Biochemist: The target is a RES domain-containing protein from Bacteroidota, possibly just one domain of it: MVYRLVNAPYREDISGFGAFLFGGRWNSKGVYALYTFEHISLAALEIVVNFDRGLYSLRMNYYLLTIEVPESPGVQVQPAILKDKWVEDMEYTQFMGDQFLLHRSHLMMRVPSAIIPEESDVLLNPQHPDFKKVKITASRPYGLDNRYLDSGL

The starting binder is a nanobody, numbered sequentially along its chain: QVQLQESGGGLVQAGSSLRLACAATGSTENILLMGWYRQAPGKQRGMVAIIGVNGGTGYADSVKGRFTISRDNAKNTVYLQMNSLKPEDTATYYCHALQGGTGGSPSAGNNYWGQGTQVTVSS

A model of the two together, with the target as the first chain:
Amino acid sequence: MVYRLVNAPYREDISGFGAFLFGGRWNSKGVYALYTFEHISLAALEIVVNFDRGLYSLRMNYYLLTIEVPESPGVQVQPAILKDKWVEDMEYTQFMGDQFLLHRSHLMMRVPSAIIPEESDVLLNPQHPDFKKVKITASRPYGLDNRYLDSGL
Amino acid sequence: QVQLQESGGGLVQAGSSLRLACAATGSTENILLMGWYRQAPGKQRGMVAIIGVNGGTGYADSVKGRFTISRDNAKNTVYLQMNSLKPEDTATYYCHALQGGTGGSPSAGNNYWGQGTQVTVSS
């Protein structure tokens, strides 16, 4: 099981089209990717940390997606193989992810979190043949706890 | 299992060139990335150059324009052409391969490292 937080209009959307349109840390524009997390807490932390960058709003209606991924061999990128200061080099991380996403040999790639490098984000490839087996098993409203905002985050 | 064997290191003068080779043997299917890393005494191992299965390349800022990574798919060998060498390039150079998992069981795949080859650049 992996987890994703989305705005309400996208509560049933696992196509990776948003990443296709805008790019992400691990994909270039024009490359489909679905960004998920091993832990609900990591998904929530992503929103909280990025609040000042205008990418997220705590007043949005978020939905927590629980996503079932079929058993499949995967790829794991460990921090030790990444270039120095990789968090600050989007061109490099997009190159890394594009190798996985465009090759289509594996459904899943685990990458270090840019926030907590000892934990992993799970990048799913919508263009992999087994992606048709990836499904949303739960979708529920998710409220961010305002106590995190009162601490000055 | 993947085995990586580096060759081509040595002692050279600043401004010289060297070419490193890394031959991959064993079960080499599903290798997504290969690359060169280096470690100088007292420093952490760092990325130098990588080449992806799709043919794209990436470089550390300190070597851009001087080093070129390439691959010969027929030989399962990755090369690092190192031009305009500087004393700060002195390090042990390691080959690395990122392989995706195989089989039906959950598997994150494997990271393989070579034994390293010494490059020493004198002024």

Structural biologist: Every structure and every change in binding here comes from computation, not measurement.

Biochemist: The first step is Gly52Gln, in the binder's CDR2. Is it worth synthesizing for tighter predicted binding?

Structural biologist: No, it is predicted to bind far worse. Gly52 only grazes the target's helical Phe95 and Gln99, and with glutamine no reliable pose emerges. There may be little room for a side chain, though an uncertain structure can't establish that. The starting design remains our template, the best so far.

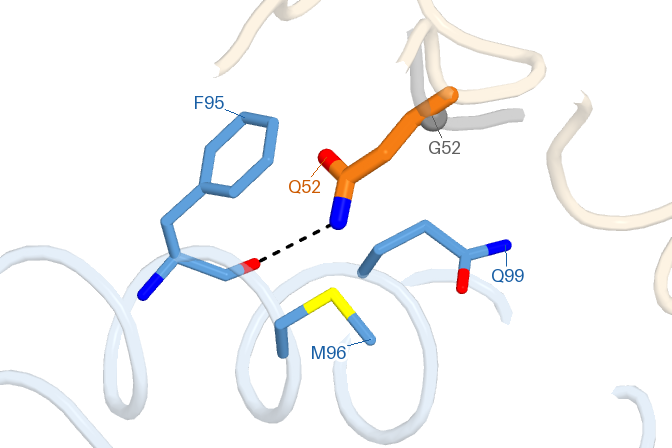
Gly52Gln beside target Phe95, Met96 and Gln99, with the old side chain gray, the new one orange and target residues blue, as in all close-ups. Only one of the repeated predictions is pictured each time, with dashes for its possible hydrogen bonds; the text counts only contacts that most of the models share.

Biochemist: Relative to the template, would Pro106Tyr/Gly109Leu in CDR3 be expected to raise or lower binding?

Structural biologist: It is predicted to lower it, by a lot. Neither original residue has a steady contact. The tyrosine rests against target Met108 and Arg110, the leucine against target Gln76, and binder Leu32 gains target His106. Those gains don't explain the drop. Perhaps the loop's shape depends on the proline or the glycine.

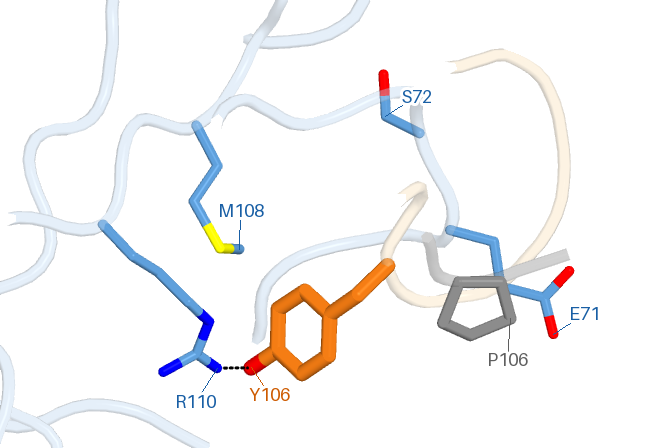
Pro106Tyr with target Glu71, Ser72, Met108 and Arg110.

Biochemist: How does predicted binding shift, if at all, with Gly56Arg in CDR2?

Structural biologist: It doesn't shift appreciably in the prediction. Arginine lies against target Phe95, which glycine only brushes, and binder Leu33 picks up target Gln99. The long, flexible side chain seems to be accommodated without benefit, so the template stays.

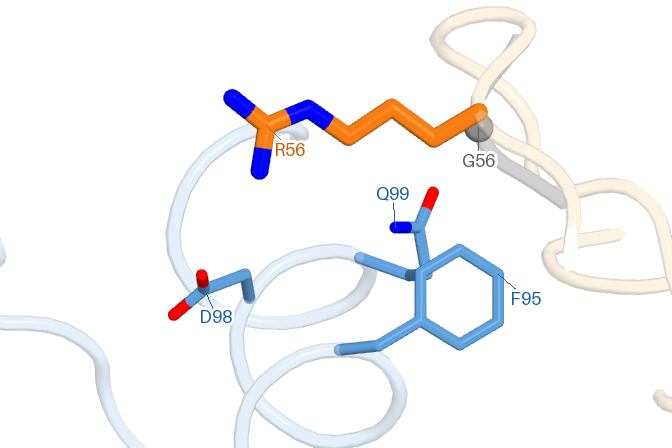
Gly56Arg with target Phe95, Asp98 and Gln99.

Biochemist: After Leu32Phe/Val53Leu, in CDR1 and CDR2, is the binder predicted to attach better?

Structural biologist: No, it is expected to attach about as before. Phe32 keeps the leucine's contacts with target Val75 and His103 and adds Phe100 and His106. Leu53 still meets His103, to which binder Asn30 now hydrogen-bonds. A backbone hydrogen bond to target Gln99 appears at binder position 53 but disappears at 54. The patch apparently tolerates these larger hydrophobic residues, but the pair isn't kept.

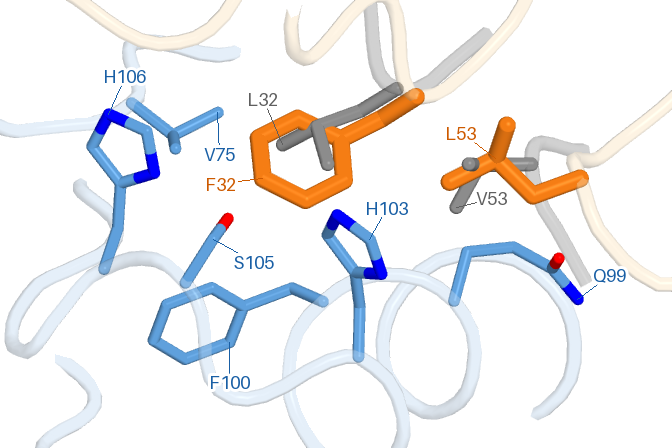
Leu32Phe/Val53Leu with target Val75, Gln99, Phe100, His103 and His106.

Biochemist: Does Gly101Leu, in CDR3, make this a better binder in the prediction?

Structural biologist: No, a far worse one, as modelled. Gly101 makes backbone hydrogen bonds to the backbone of target Gly74 and to target His106. Leucine loses both and merely skims those residues and Pro73. A new bond from binder Asn111 to the target's Gln76 backbone doesn't compensate. Glycine probably permits a close approach or backbone shape that leucine can't manage.

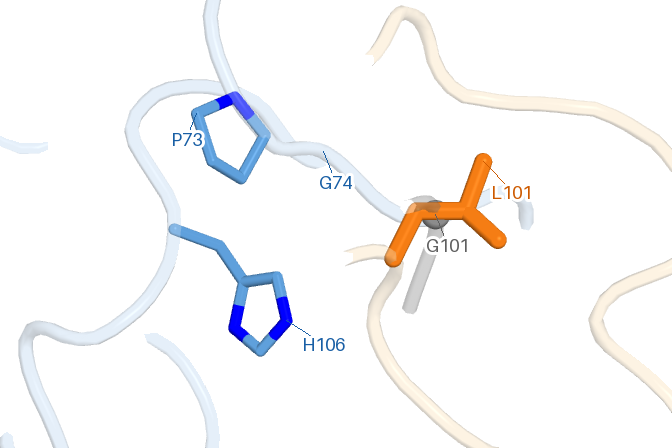
Gly101Leu with target Pro73, Gly74 and His106.

Biochemist: Would Gly56Leu be worth making?

Structural biologist: No, its predicted binding is much weaker. Like arginine, leucine turns a faint touch on target Phe95 into packing. But binder Ile50 loses target Tyr92, and binder Asn54 loses its backbone bond to Gln99. Since arginine is tolerated, the trouble may be leucine's branched shape disturbing CDR2.

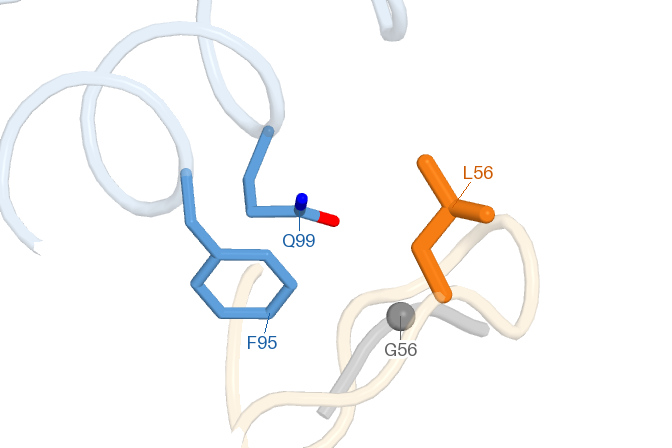
Gly56Leu with target Phe95 and Gln99.

Biochemist: Is Gly100Ile/Gly109Asn, both in CDR3, predicted to raise or lower binding?

Structural biologist: It is expected to lower it sharply. In the template, Gly100 lightly touches target Gly74, Val75 and His106, while Gly109 has no steady partner. The variant has no trustworthy pose, so contacts offer no explanation, and neither edit can be singled out.

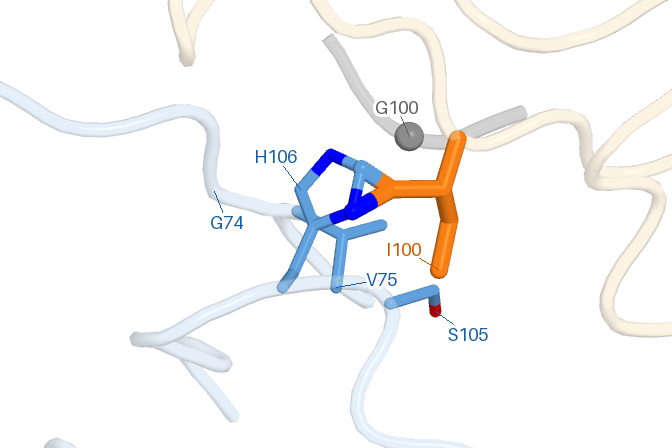
Gly100Ile with target Gly74, Val75, Ser105 and His106.

Biochemist: Which way does computed binding move with Gly56Val/Tyr59His in CDR2?

Structural biologist: Far downward in the prediction, again without a dependable pose. Originally Gly56 just brushes target Phe95, and Tyr59 target Lys83. Valine would fit the idea that branching suits position 56 poorly, but the histidine could equally be responsible.

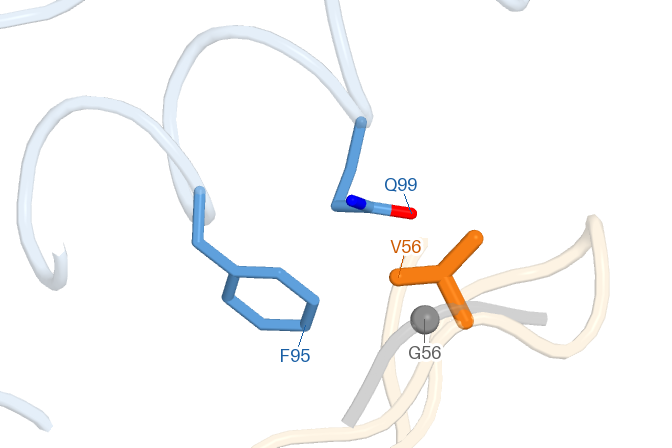
Gly56Val with target Phe95 and Gln99.

Biochemist: Is the binder expected to hold on better after Asn54Leu, also in CDR2?

Structural biologist: Yes, it is predicted to attach better. Leucine preserves the asparagine's backbone hydrogen bond and packing with target Gln99, and also reaches Leu102 and His103 along that helix. A backbone bond needs no polar side chain, so the gain plausibly comes from covering more of the helix with a nonpolar one. This becomes the template.

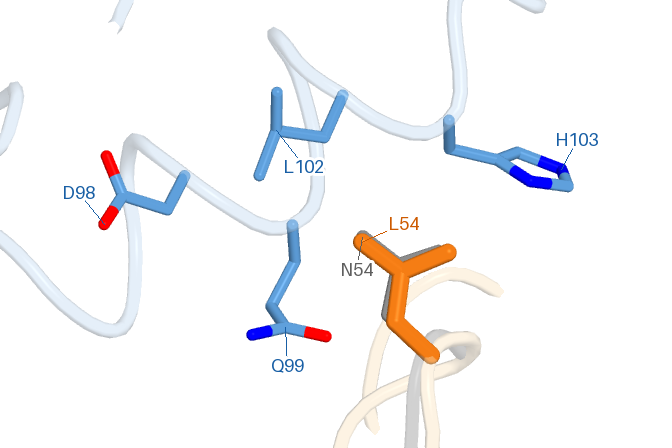
Asn54Leu with target Asp98, Gln99, Leu102 and His103.

Biochemist: Does Leu54Arg/Leu98Ile, spanning CDR2 and CDR3, improve on that?

Structural biologist: No, it is modelled as a far worse binder. Arg54 touches target Leu102 and hydrogen-bonds to its backbone, but gives up Gln99 and His103. Ile98 retains target Ile81 and loses Val75. Binder Trp113 gains Ile81, yet two backbone bonds vanish, from binder Val53 to target Gln99 and from binder Ala108 to target Gln76. Both sites lose packing, so either edit could contribute.

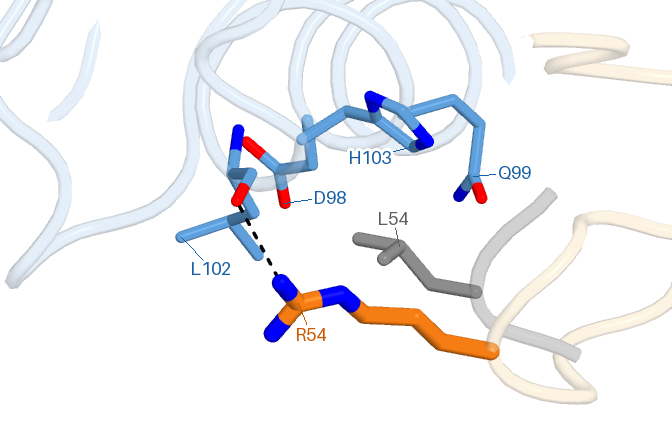
Leu54Arg with target Asp98, Gln99, Leu102 and His103.

Biochemist: Is Gly100Ala/Gly103Asp, in CDR3, a candidate for synthesis?

Structural biologist: No, it is predicted to bind worse. Alanine makes firmer contact with target His106 than glycine does, and position 103 still only grazes target Pro73. However, binder Ser107 and Ala108 lose their backbone bonds to target Gly74 and Gln76. I infer that the loop shifts at a cost greater than the small local gain.

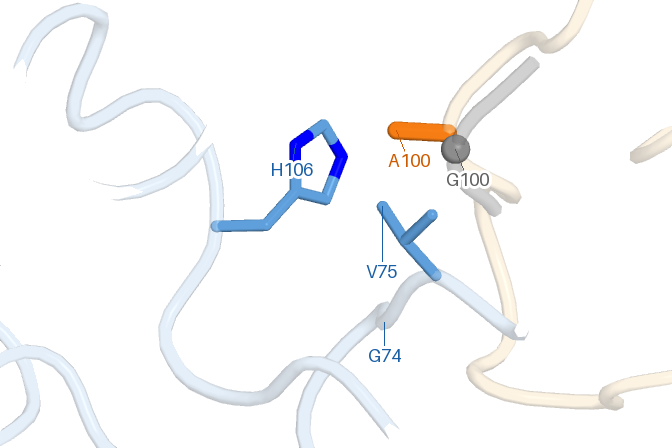
Gly100Ala with target Gly74, Val75 and His106.

Biochemist: Would Gly52Phe/Ser107Lys, in CDR2 and CDR3, be expected to strengthen or weaken binding?

Structural biologist: It is predicted to weaken it greatly. Phe52 presses on target Phe95, Met96 and Gln99, but binder Leu32, Leu33 and Ile50 lose target His103, Phe95 and Tyr92, respectively. Lys107 loses the serine's backbone bond to target Gly74, although binder Gly104 gains one to target Ser72. Crowding at position 52 would fit the glutamine result too, but the lysine may share the blame.

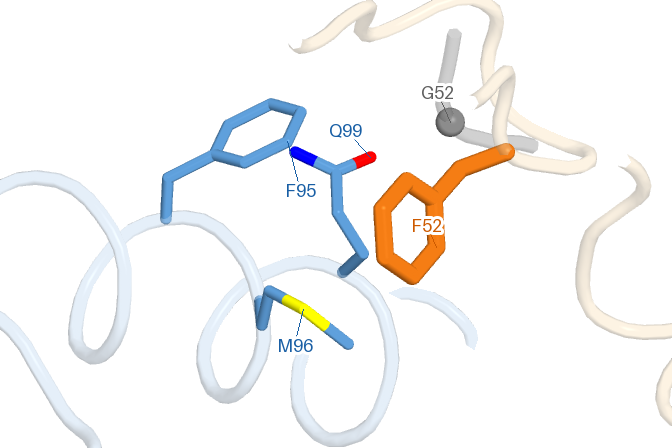
Gly52Phe with target Phe95, Met96 and Gln99.

Biochemist: What shift, if any, comes with Gly103Ser/Asn111Asp in CDR3?

Structural biologist: Predicted binding shifts upward, and both edits join Leu54 in the template. Serine, like glycine, only skims target Pro73. Aspartate keeps the asparagine's faint contacts with target Gln78 and Ile81 and drops the one with Gln76. The contacts don't account for the gain or show which edit provides it.

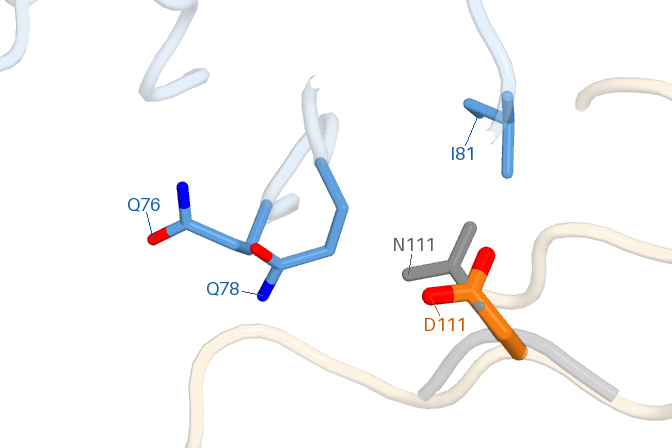
Asn111Asp with target Gln76, Gln78 and Ile81.

Biochemist: With Gly55Leu/Gly100Asp, in CDR2 and CDR3, is the modelled attachment any better?

Structural biologist: No, it is computed to be much poorer. Leu55 touches target Gln99 as faintly as glycine does. Asp100 goes beyond glycine's light contact to pack and hydrogen-bond with target His106, but binder Asn30 and Gly101 lose their hold on that histidine. Binder Leu54 also loses target His103, while Leu33 gains Met96. The aspartate may be displacing existing partners, though its effect isn't isolated.

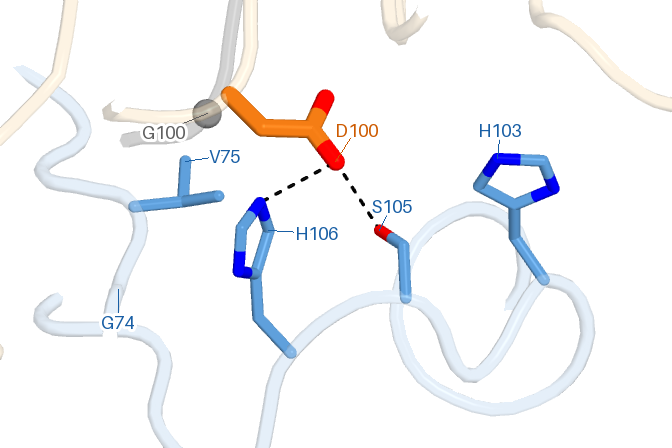
Gly100Asp with target Gly74, Val75, His103, Ser105 and His106.

Biochemist: Is Gly109Asp, in CDR3, expected to give a better binder?

Structural biologist: No, it is predicted to be about the same. Glycine's slight touch on target Gly74 goes, aspartate finds no steady partner, and binder Asn110 gains a hydrogen bond to the target's Gln76 backbone. Position 109 apparently needn't be glycine, but the template is unchanged.

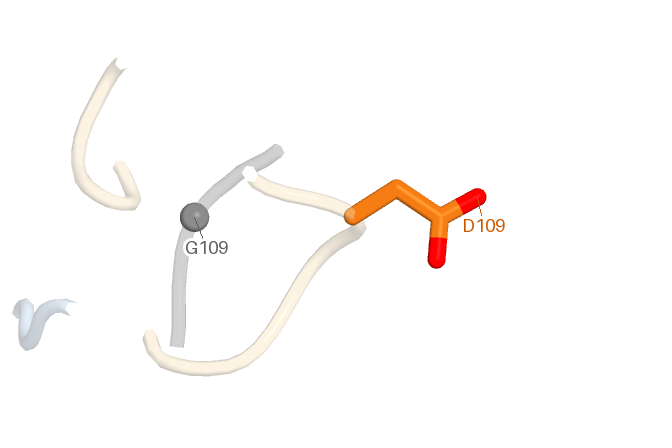
Gly109Asp, with the old binder laid onto the new pose and no target residue close enough to draw.

Biochemist: Is Leu98Ala, in CDR3, worth synthesizing?

Structural biologist: No, it is expected to bind worse. Leu98 rests on Val75 in a target strand, whereas alanine makes no steady contact. Binder Leu33 also trades target Phe95 for Met96. A methyl group seems too short to maintain this hydrophobic contact.

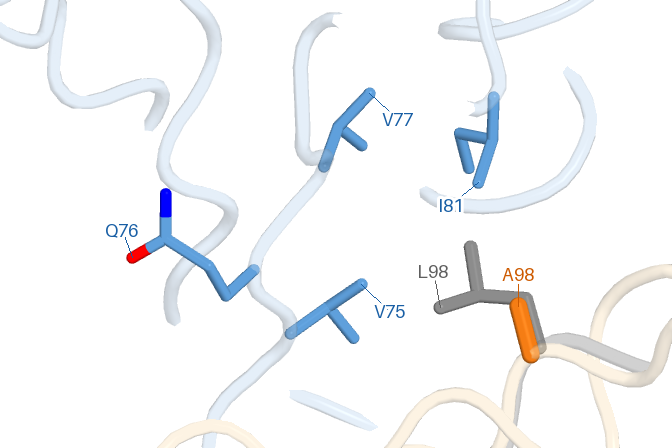
Leu98Ala with target Val75, Gln76, Val77 and Ile81.

Biochemist: Would Leu98Ile on its own be expected to raise or lower binding?

Structural biologist: Lower it, according to the prediction. Isoleucine meets target Ile81 instead of Val75. It matches leucine in size but branches nearer the backbone, so shape appears to matter as well as hydrophobicity. Every replacement tried here loses Val75, and Leu98 stays.

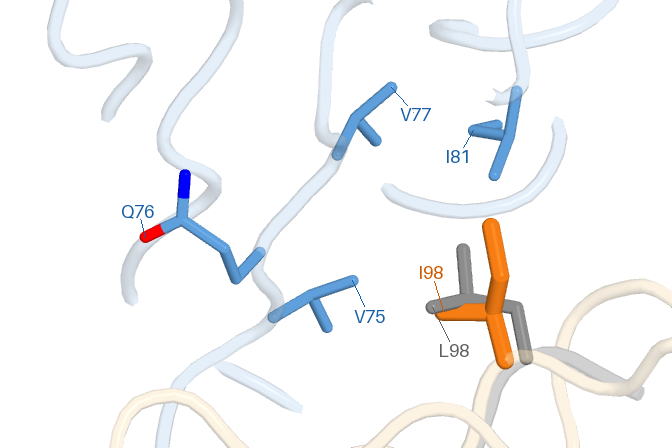
Leu98Ile with target Val75, Gln76, Val77 and Ile81.

Biochemist: How does computed binding respond to Gly58Phe/Ala108Leu, in CDR2 and CDR3?

Structural biologist: It shifts upward in the prediction, so both edits are kept. Where glycine only brushes target Phe95, Phe58 lies against Glu91, Tyr92 and Phe95. Where alanine skims target Gly74 and Gln76, Leu108 packs against both and Arg110, with a backbone bond to Gln76. Binder Leu33 loses Phe95, Met47 loses Tyr92, and Asp61 loses its salt bridge to target Lys83. The new packing presumably outweighs those losses, though neither edit can be credited alone.

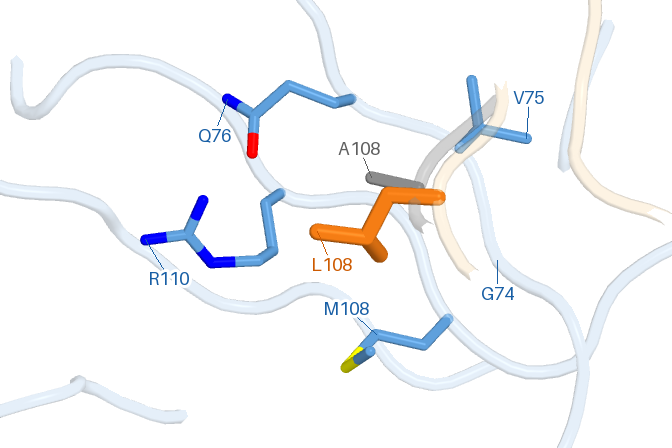
Ala108Leu with target Gly74, Val75, Gln76, Met108 and Arg110.

Biochemist: Which design is best overall?

Structural biologist: The one carrying Asn54Leu/Gly58Phe/Gly103Ser/Ala108Leu/Asn111Asp, which has a confidently modelled interface and is predicted to bind far better than the start: QVQLQESGGGLVQAGSSLRLACAATGSTENILLMGWYRQAPGKQRGMVAIIGVLGGTFYADSVKGRFTISRDNAKNTVYLQMNSLKPEDTATYYCHALQGGTSGSPSLGNDYWGQGTQVTVSS

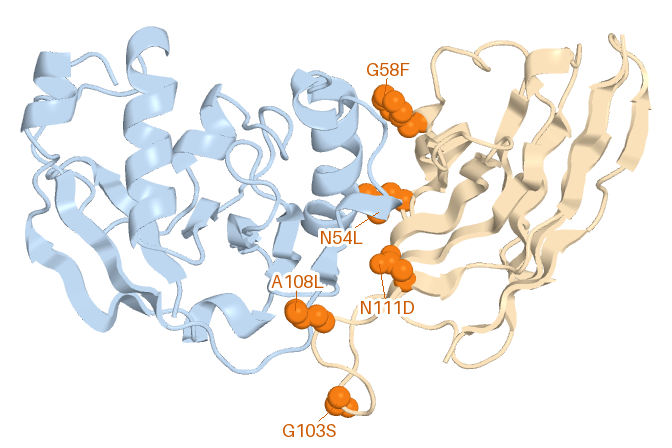
The final complex, with the target pale blue, the binder pale orange and side chains that differ from the start as orange spheres.

Biochemist: So what does this target want from a binder?

Structural biologist: The predictions favor nonpolar side chains along the target helix from Glu91 to His103. Binder Leu54 covers Gln99, Leu102 and His103, supported by Leu32 and Val53 on His103, while Ile50 and the aromatic Phe58 meet Phe95. Binder Leu32 and Leu98 cover target Val75, with leucine preferred at 98. Binder Tyr37 and His96 hold target Ile81, and Met47 meets Lys83, though none of those three is varied.

They also favor a CDR3 whose backbone pairs with the target's, through binder Gly101 and Ser107 to Gly74 and Leu108 to Gln76. The support for Phe58, Leu108, Ser103 and Asp111 comes only from paired edits.

They argue against replacing binder Gly52 or Gly101 with bulky residues, putting leucine at 56, and shortening or reshaping Leu98. Replacing Gly100 also looks risky, though it is never changed alone. Above all, added contacts tend not to improve predicted binding when they cost the binder its backbone hydrogen bonds to the target.